# Reshaping a nanobody against a TipAS domain protein

The surface our nanobody covered was mostly helical, a stretch of hydrophobic side chains mixed with polar and charged ones, with a loop alongside. It belonged to a TipAS antibiotic-recognition domain-containing protein from a Phycisphaerae bacterium, possibly just one domain of that protein. All structures and binding effects here were model predictions, and experiments might show something different.

Target sequence: MTWDKIQQVQLDVETATKDNAKNREKVANLAKAYHRCFNDEDGKRVLADLTARFVYNNDTSFSSTNVNYESAYHNGEAGVVKFLINQIQQAEIL

Starting nanobody: QVQLQESGGGLVQPGGSLRLSCAASGTTFDYYLTGWYRQAPGKERELVASIIVFGMAIYAESVEGRFTISRDNVKNTLYLQMNSLKPEDTAMYYCRDNMDGSWGQGTQVTVSS

Modelled complex:
């Protein structure tokens, strides 16, 4: 590996590090927005309703003969709510 | 993958109390949507209680006011305090991490005179 290639690798790493820092800031700011949005009386009530509706009441504990497409559909609905909860949790540890 | 181990089950008389524990291992038990389910013989497994963010909890209607779910993040342990137990609470009790779908092995609770 020539000296010029070593220097280019160092520049590429520095650029990638700066881009990662900007992306982390954007992700953190979004998580904080989710936290603010749901951290009042109405937000908590809505989040509890969504969780009960789409994570617990929509859970079809399928038997061994269940249809994979129905399971994937319900998991997709639960996944949106799980994403919300994960965003709020991430903001709490920032 | 989280590995879950329940304990604290047993035989208790009606009106009695038990405290169930669920210890997590393998990874940190940091996820919300952790909770307790139960399955009585011949019945489907049902949600008993779950913890969500902001210190909120969801309870099945049949246990509300009698059971309290809690979590100790330092000990990486989920608890279920069961008071005023009834024969209808007899079941195998399981803890679950709903974020990744992991189940524990279960602990038997039997309420009988």
């Amino acid at each position: 590996m020539t000296w010029d290639k070593i220097q280019q690798v160092q520049l590429d790493v520095e650029t990638a590090t700066k881009d990662n820092a900007k992306n982390r800031e954007k992700v953190a700011n979004l998580a904080k927005a989710y936290h603010r949005c749901f951290n009042d009386e109405d937000g908590k009530r809505v989040l509890a309703d969504l969780t009960a509706r789409f994570v617990y009441n929509n859970d079809t504990s399928f038997s061994s003969t269940n249809v994979n497409y129905e399971s994937a559909y319900h998991n997709g609905e639960a996944g949106v709510v799980k994403f919300l909860i994960n965003q709020i949790q991430q903001a709490e540890i920032l | 993958q989280v590995q879950l181990q329940e304990s604290g089950g047993g035989l208790v008389q009606p009106g009695g109390s038990l405290r169930l524990s669920c210890a997590a291992s393998g990874t940190t038990f940091d996820y919300y949507l952790t909770g307790w389910y139960r399955q009585a013989p011949g019945k489907e497994r049902e949600l008993v209680a779950s913890i969500i963010v902001f210190g909120m909890a969801i309870y099945a209607e049949s246990v509300e006011g009698r059971f309290t779910i809690s979590r100790d993040n330092v000990k990486n342990t989920l608890y279920l305090q069961m008071n005023s137990l009834k024969p209808e609470d007899t079941a195998m009790y399981y803890c679950r991490d709903n974020m990744d779908g992991s189940w524990g092995q279960g602990t038997q609770v039997t309420v009988s005179s």

Residues were numbered sequentially along each chain, without an antibody numbering scheme. Every replacement was made in the binder, and each mutant was built on the best design so far, the working design.

At the start, the binder's CDR2 loop set F54 against target H35, F38, N39, K44 and I88. Its CDR1 lay along target I85, Q89 and E92, while CDR3 reached target K82 and D59. Binder side chains from the loops and framework surrounded target Y56.

## 1. Y32L and F54P

With Y32L and F54P, predicted binding deteriorated versus the working design. Binder Y32 had rested on target I85 and Q89 and hydrogen-bonded to E92, a bond leucine cannot make. Proline removed the broad ring of F54 and would also restrict the CDR2 backbone. The mutant had no reliable docking position, so its new contacts were unknown.

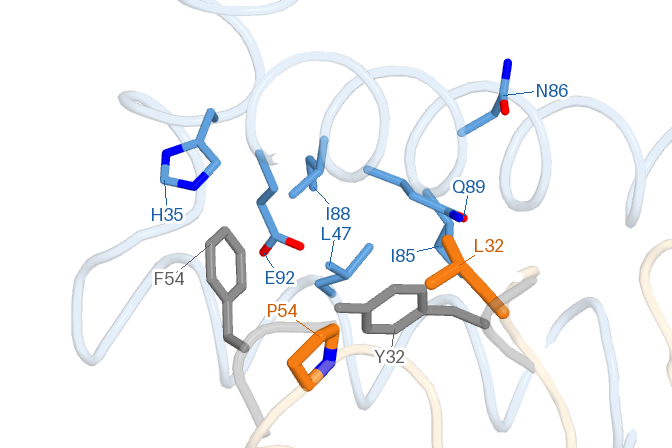
F54P and Y32L overlaid on the earlier pose near target H35, I88 and E92, with old side chains gray, new ones orange and target residues blue. Only one of the repeated predictions is pictured each time, with dashes for its possible hydrogen bonds; a bond that most other predictions lack is treated as absent in the text.

## 2. Y32Q, I52A and F54I

The prediction for Y32Q, I52A and F54I was severely impaired binding. Two aromatic rings disappeared, and binder I52, which had leaned on target A48, shrank to a methyl group. No convincing complex emerged, perhaps because too much packing surface went at once.

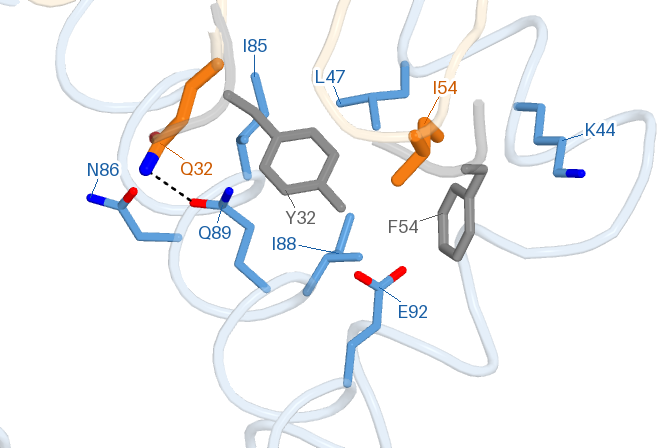
F54I and Y32Q beside target K44, I85, I88 and E92.

## 3. Y31F, I58V and M99F

In terms of predicted binding, Y31F, I58V and M99F together were a step backward. Binder F31 only grazed target Q89, as tyrosine had, and F99 took over methionine's contact with target K82. Binder I58 had covered target T51, A52 and Y56, whereas the shorter valine just brushed Y56. That was the visible loss, though it need not have been the cause. Binder Y37 also picked up target F62.

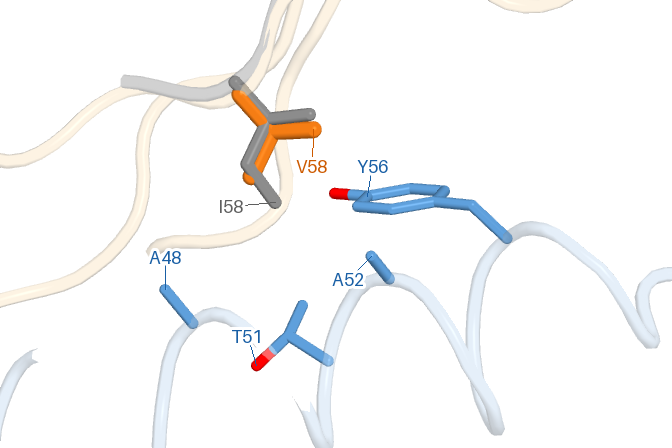
I58V beside target A48, T51, A52 and Y56.

## 4. Y31D, I52A and F54L

Y31D, I52A and F54L had a clear computed consequence for complex formation: a large loss. Binder Y31 had contributed little contact, but I52 and F54 had both sat against the target's helices. Leucine is hydrophobic, yet lacks phenylalanine's flat face. The pose became uncertain, and the effects of shrinking the two CDR2 residues could not be separated.

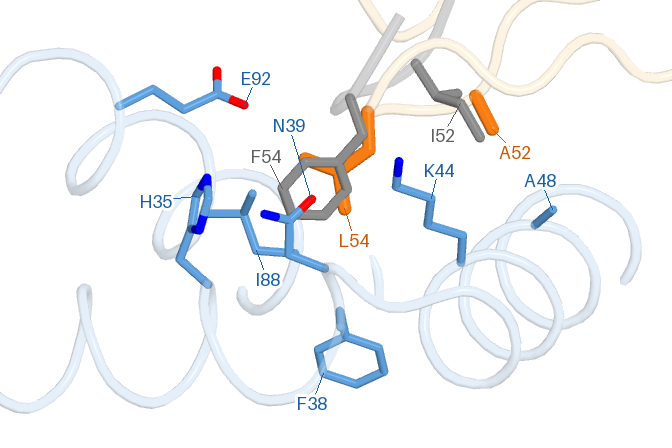
F54L and I52A near target H35, F38, A48 and I88.

## 5. M56Y and M99Q

M56Y with M99Q was expected to weaken binding. The binder's new tyrosine kept methionine's contact with target K44 and added A48, while binder I52 gained target L47 and binder I58 gained target A48. However, Q99 hardly reached target K82, and binder L33 lost target Y56. Those losses may have outweighed the additions, since methionine suits a lysine's hydrocarbon stem better than glutamine does.

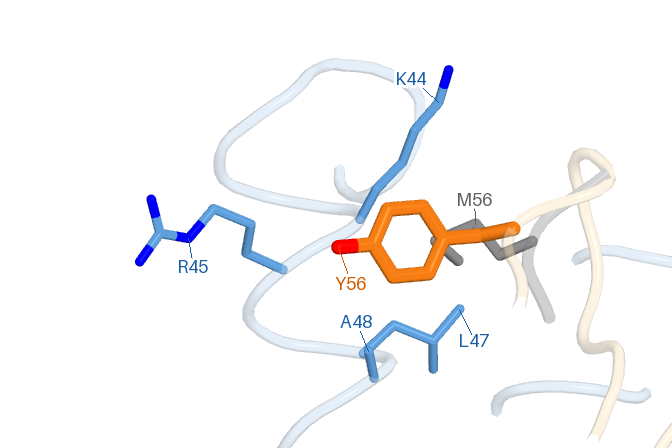
M56Y beside target K44, L47 and A48.

## 6. L33V, V53L and F54E

With L33V, V53L and F54E, predicted binding deteriorated sharply. Binder L33 had bridged target Y56 and I85, and binder V53 had touched target I88. Both stayed hydrophobic, but glutamate brought a charge to where a ring had met target F38 and I88. That was plausibly costly, although there was no trustworthy pose to inspect.

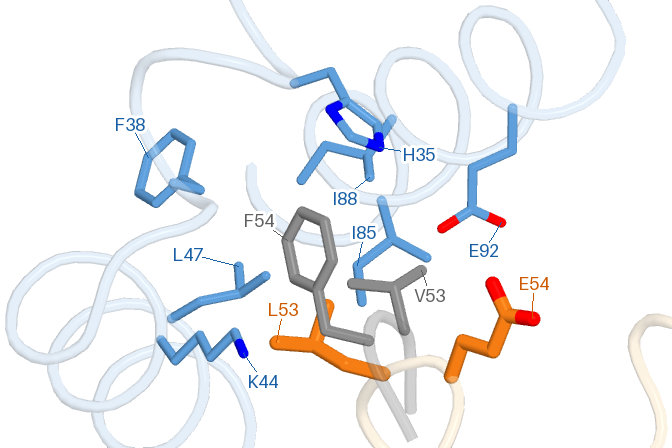
F54E and V53L overlaid on the earlier pose near target F38, K44, L47 and I88.

## 7. D30P and I58V

The prediction for D30P and I58V was essentially unaltered binding. Proline gave up binder D30's faint contact with target Q89. Valine again lost target T51 and A52 and only skimmed Y56, while binder V53 gained target L47. This suggested that isoleucine at 58 was dispensable, and that the third mutant's setback might have involved its other replacements.

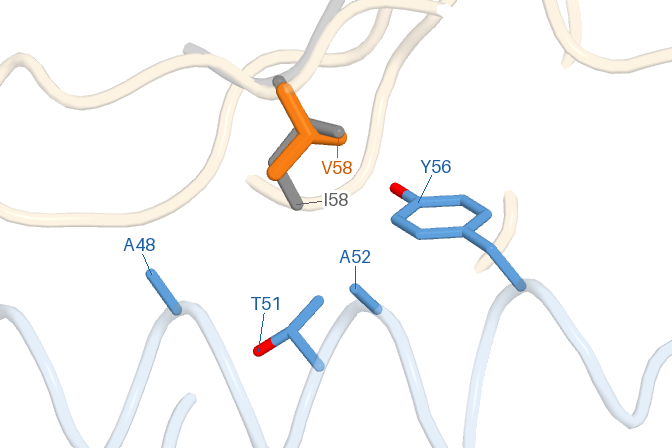
I58V with target A48, T51, A52 and Y56 around it.

## 8. Y32R, L33R and R96Y

In terms of predicted binding, Y32R, L33R and R96Y were a long step backward. Two arginines replaced residues that had lain on target I85, near the positively charged target K82. Meanwhile, tyrosine could not reproduce binder R96's salt bridge to target D59. Either change in charge might have hurt, and the binder found no dependable placement.

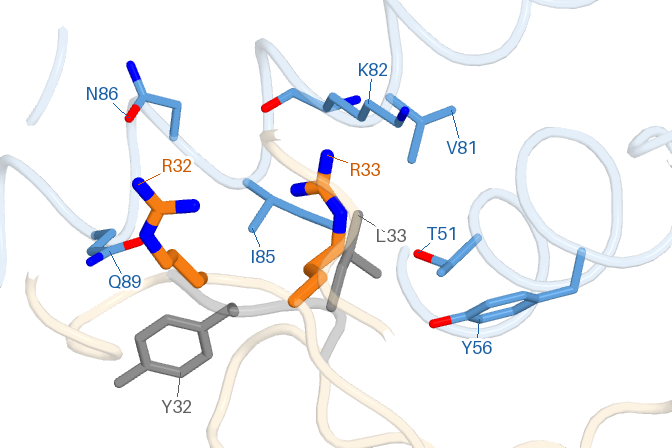
L33R and Y32R overlaid on the earlier pose near target Y56, K82, I85 and Q89.

## 9. D30T and L33D

For D30T and L33D, the computed consequence for complex formation was a loss. Binder D30 had scarcely met target Q89, so suspicion fell on position 33. Aspartate is short and costly to strip of water, which would make it a poor substitute for leucine between target Y56 and I85. With the docking unresolved, this remained an inference.

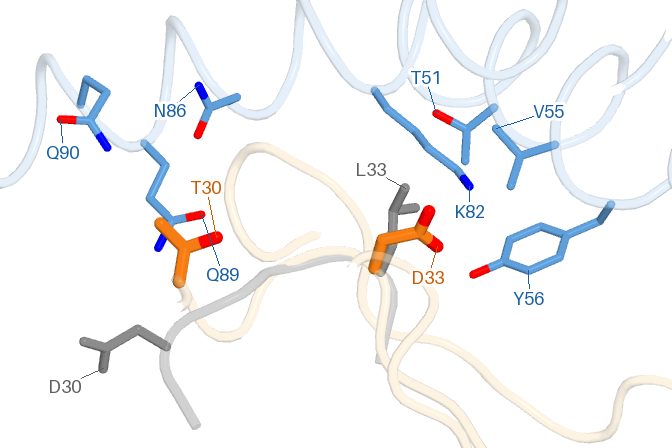
L33D and D30T overlaid on the earlier pose near target Y56, K82 and Q89.

## 10. D30N, L33F and F54P

D30N, L33F and F54P were expected to weaken binding greatly. Asparagine was a mild change at a marginal contact, but phenylalanine may have crowded the space beside target Y56 and I85. Proline again removed the ring at binder position 54, and no well-defined complex formed.

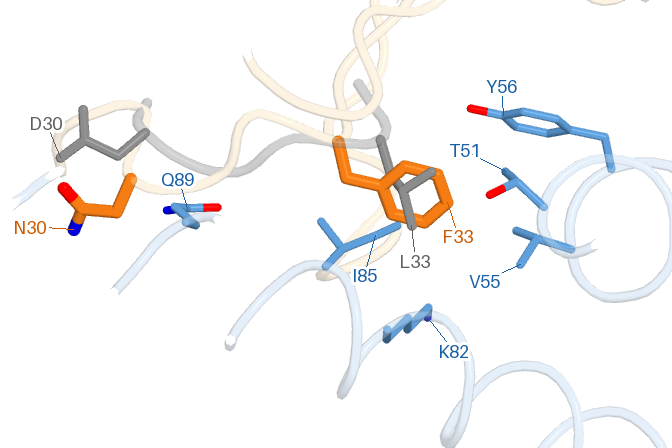
L33F and D30N near target Y56, K82, I85 and Q89.

## 11. Y32R and M56W

With Y32R and M56W, predicted binding deteriorated. Arginine might in principle have paired with target E92, tyrosine's former partner, but there was no credible pose to show it. Tryptophan put a rigid double ring where flexible methionine had lain along target K44. Both aromatic replacements at binder position 56 thus fared poorly, though neither came alone.

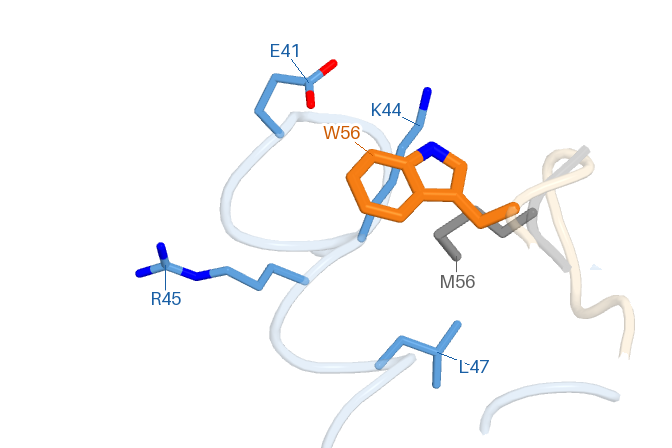
M56W near target E41, K44, R45 and L47.

## 12. Y32D and N98D

The prediction for Y32D and N98D was roughly unaltered binding. Binder D32 lost target I85 and E92 and only grazed Q89. Binder D98 kept asparagine's hydrogen bond to target Y56 and its backbone hydrogen bond to target K82, and added packing against Y56. Either Y32 mattered less than its contacts implied, or D98 compensated, perhaps through a negative charge near the lysine. The working design stayed unchanged.

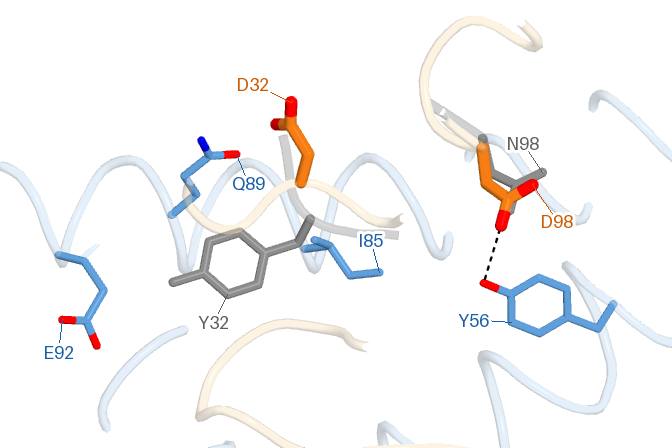
Y32D and N98D with target Y56, I85, Q89 and E92.

## 13. D30H and L33V

In terms of predicted binding, D30H with L33V was a step backward. Yet binder V33 still touched target Y56 and I85, and H30 turned a faint contact with target Q89 into a backbone hydrogen bond. Binder Y37 gained target F62, and binder R96 hydrogen-bonded to target S61. The contacts did not explain the decline, though valine may have filled leucine's space less snugly.

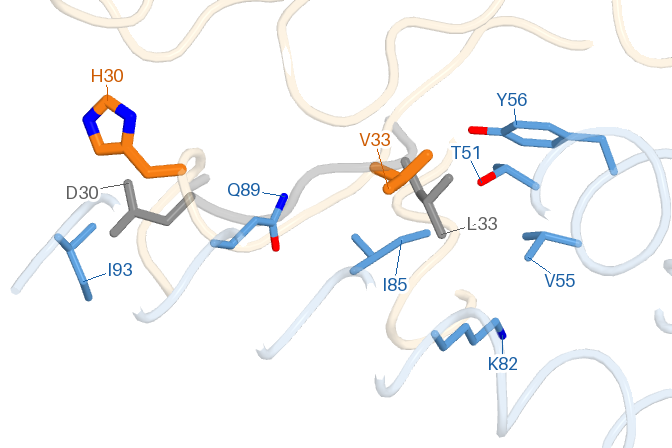
L33V and D30H near target Y56, I85 and Q89.

## 14. Y31R and G101N

For Y31R and G101N, the computed consequence for complex formation was a gain. Where tyrosine had brushed target Q89, binder R31 formed a backbone hydrogen bond, and binder D30 now hydrogen-bonded to Q89 too. Binder N101 lightly touched target K82, where glycine had made no lasting contact. Binder Y37 and V53 gained target F62 and L47, respectively.

CDR1 seemed better seated, possibly helped by a positive charge near target E92, but neither replacement could claim the credit alone. Both were carried into the new working design.

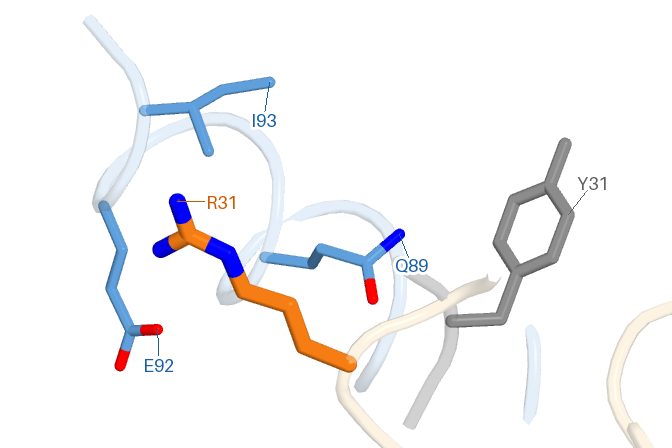
Y31R beside target Q89, E92 and I93.

## 15. D30S, V53P and I58E

D30S, V53P and I58E were expected to improve binding further. Binder P53 kept valine's contacts with target L47 and I88 and added I85, and binder F54 also reached target L47. Proline's compact hydrophobic ring may have suited this patch while steadying the loop. Binder R31 exchanged its backbone hydrogen bond for packing on target Q89 and a salt bridge with target E92.

There were losses too. Binder S30 dropped aspartate's bond to target Q89, and E58 only skimmed target A48, A52 and Y56, having lost isoleucine's closer fit on the latter two. Binder I52 left target T51, and binder R96 lost a hydrogen bond to target S61. All three replacements were kept, with their separate contributions unknown.

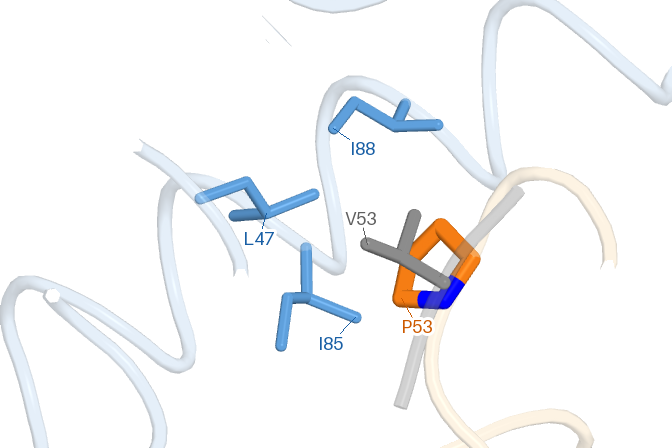
V53P beside target L47, I85 and I88.

## 16. S50Q, I52L and F54W

With S50Q, I52L and F54W, predicted binding deteriorated steeply versus the new working design. Binder S50 had nestled against target Y56 and hydrogen-bonded to it, a spacing the longer glutamine might not preserve. Leucine changed the branching against target A48, and tryptophan enlarged the ring beside target F38, L47 and I88. Crowding was plausible, but the pose was too uncertain to tell.

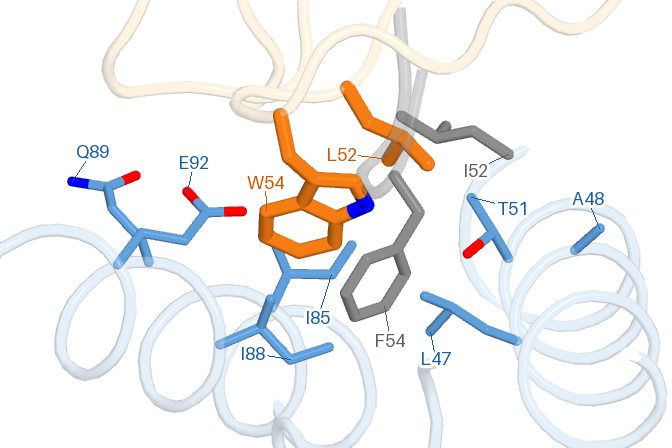
F54W and I52L overlaid on the earlier pose near target L47, A48 and I88.

## What this target wanted from a binder

The best design overall was the fifteenth mutant, carrying D30S, Y31R, V53P, I58E and G101N. It was predicted to bind far better than the start, with moderate confidence in its interface.

Final nanobody: QVQLQESGGGLVQPGGSLRLSCAASGTTFSRYLTGWYRQAPGKERELVASIIPFGMAEYAESVEGRFTISRDNVKNTLYLQMNSLKPEDTAMYYCRDNMDNSWGQGTQVTVSS

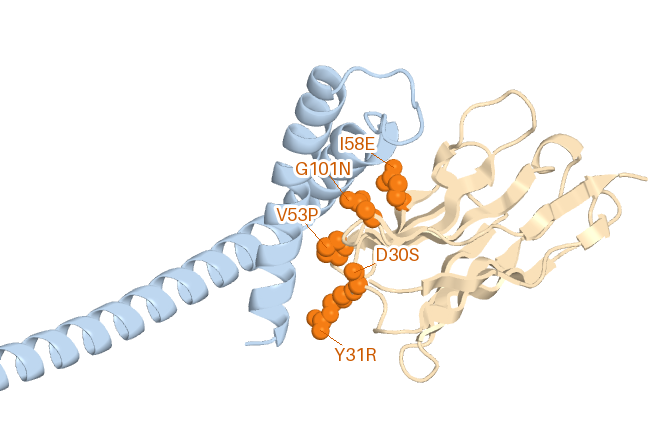
The whole final complex, with the target pale blue, the binder pale orange and side chains that differ from the start as orange spheres.

The predictions favored phenylalanine at binder position 54, against target H35, F38, N39, K44, L47 and I88. Every mutant that replaced it lost its pose, though each carried other replacements too. Beside it, the best design had compact proline at 53, isoleucine at 52 against target A48, and flexible methionine at 56 along target K44.

Around target Y56, the predictions favored keeping leucine at binder position 33 and a small hydrogen-bonding serine at 50, supported by the binder's framework Y37 and L47. Binder Y37, R45 and W103 covered target F62. Complementary charges completed the site, with binder R31 meeting target E92 and binder R96 meeting target D59. At target K82, binder N98 supplied hydrogen bonds and M99 supplied packing.

Binder positions 30 and 58 appeared permissive, and aspartates at 32 and 98 were tolerated together. The predictions argued against replacing F54, putting a charge or a different size of side chain at 33, or installing aromatic rings at 56, with the caution that none of these changes was tested alone.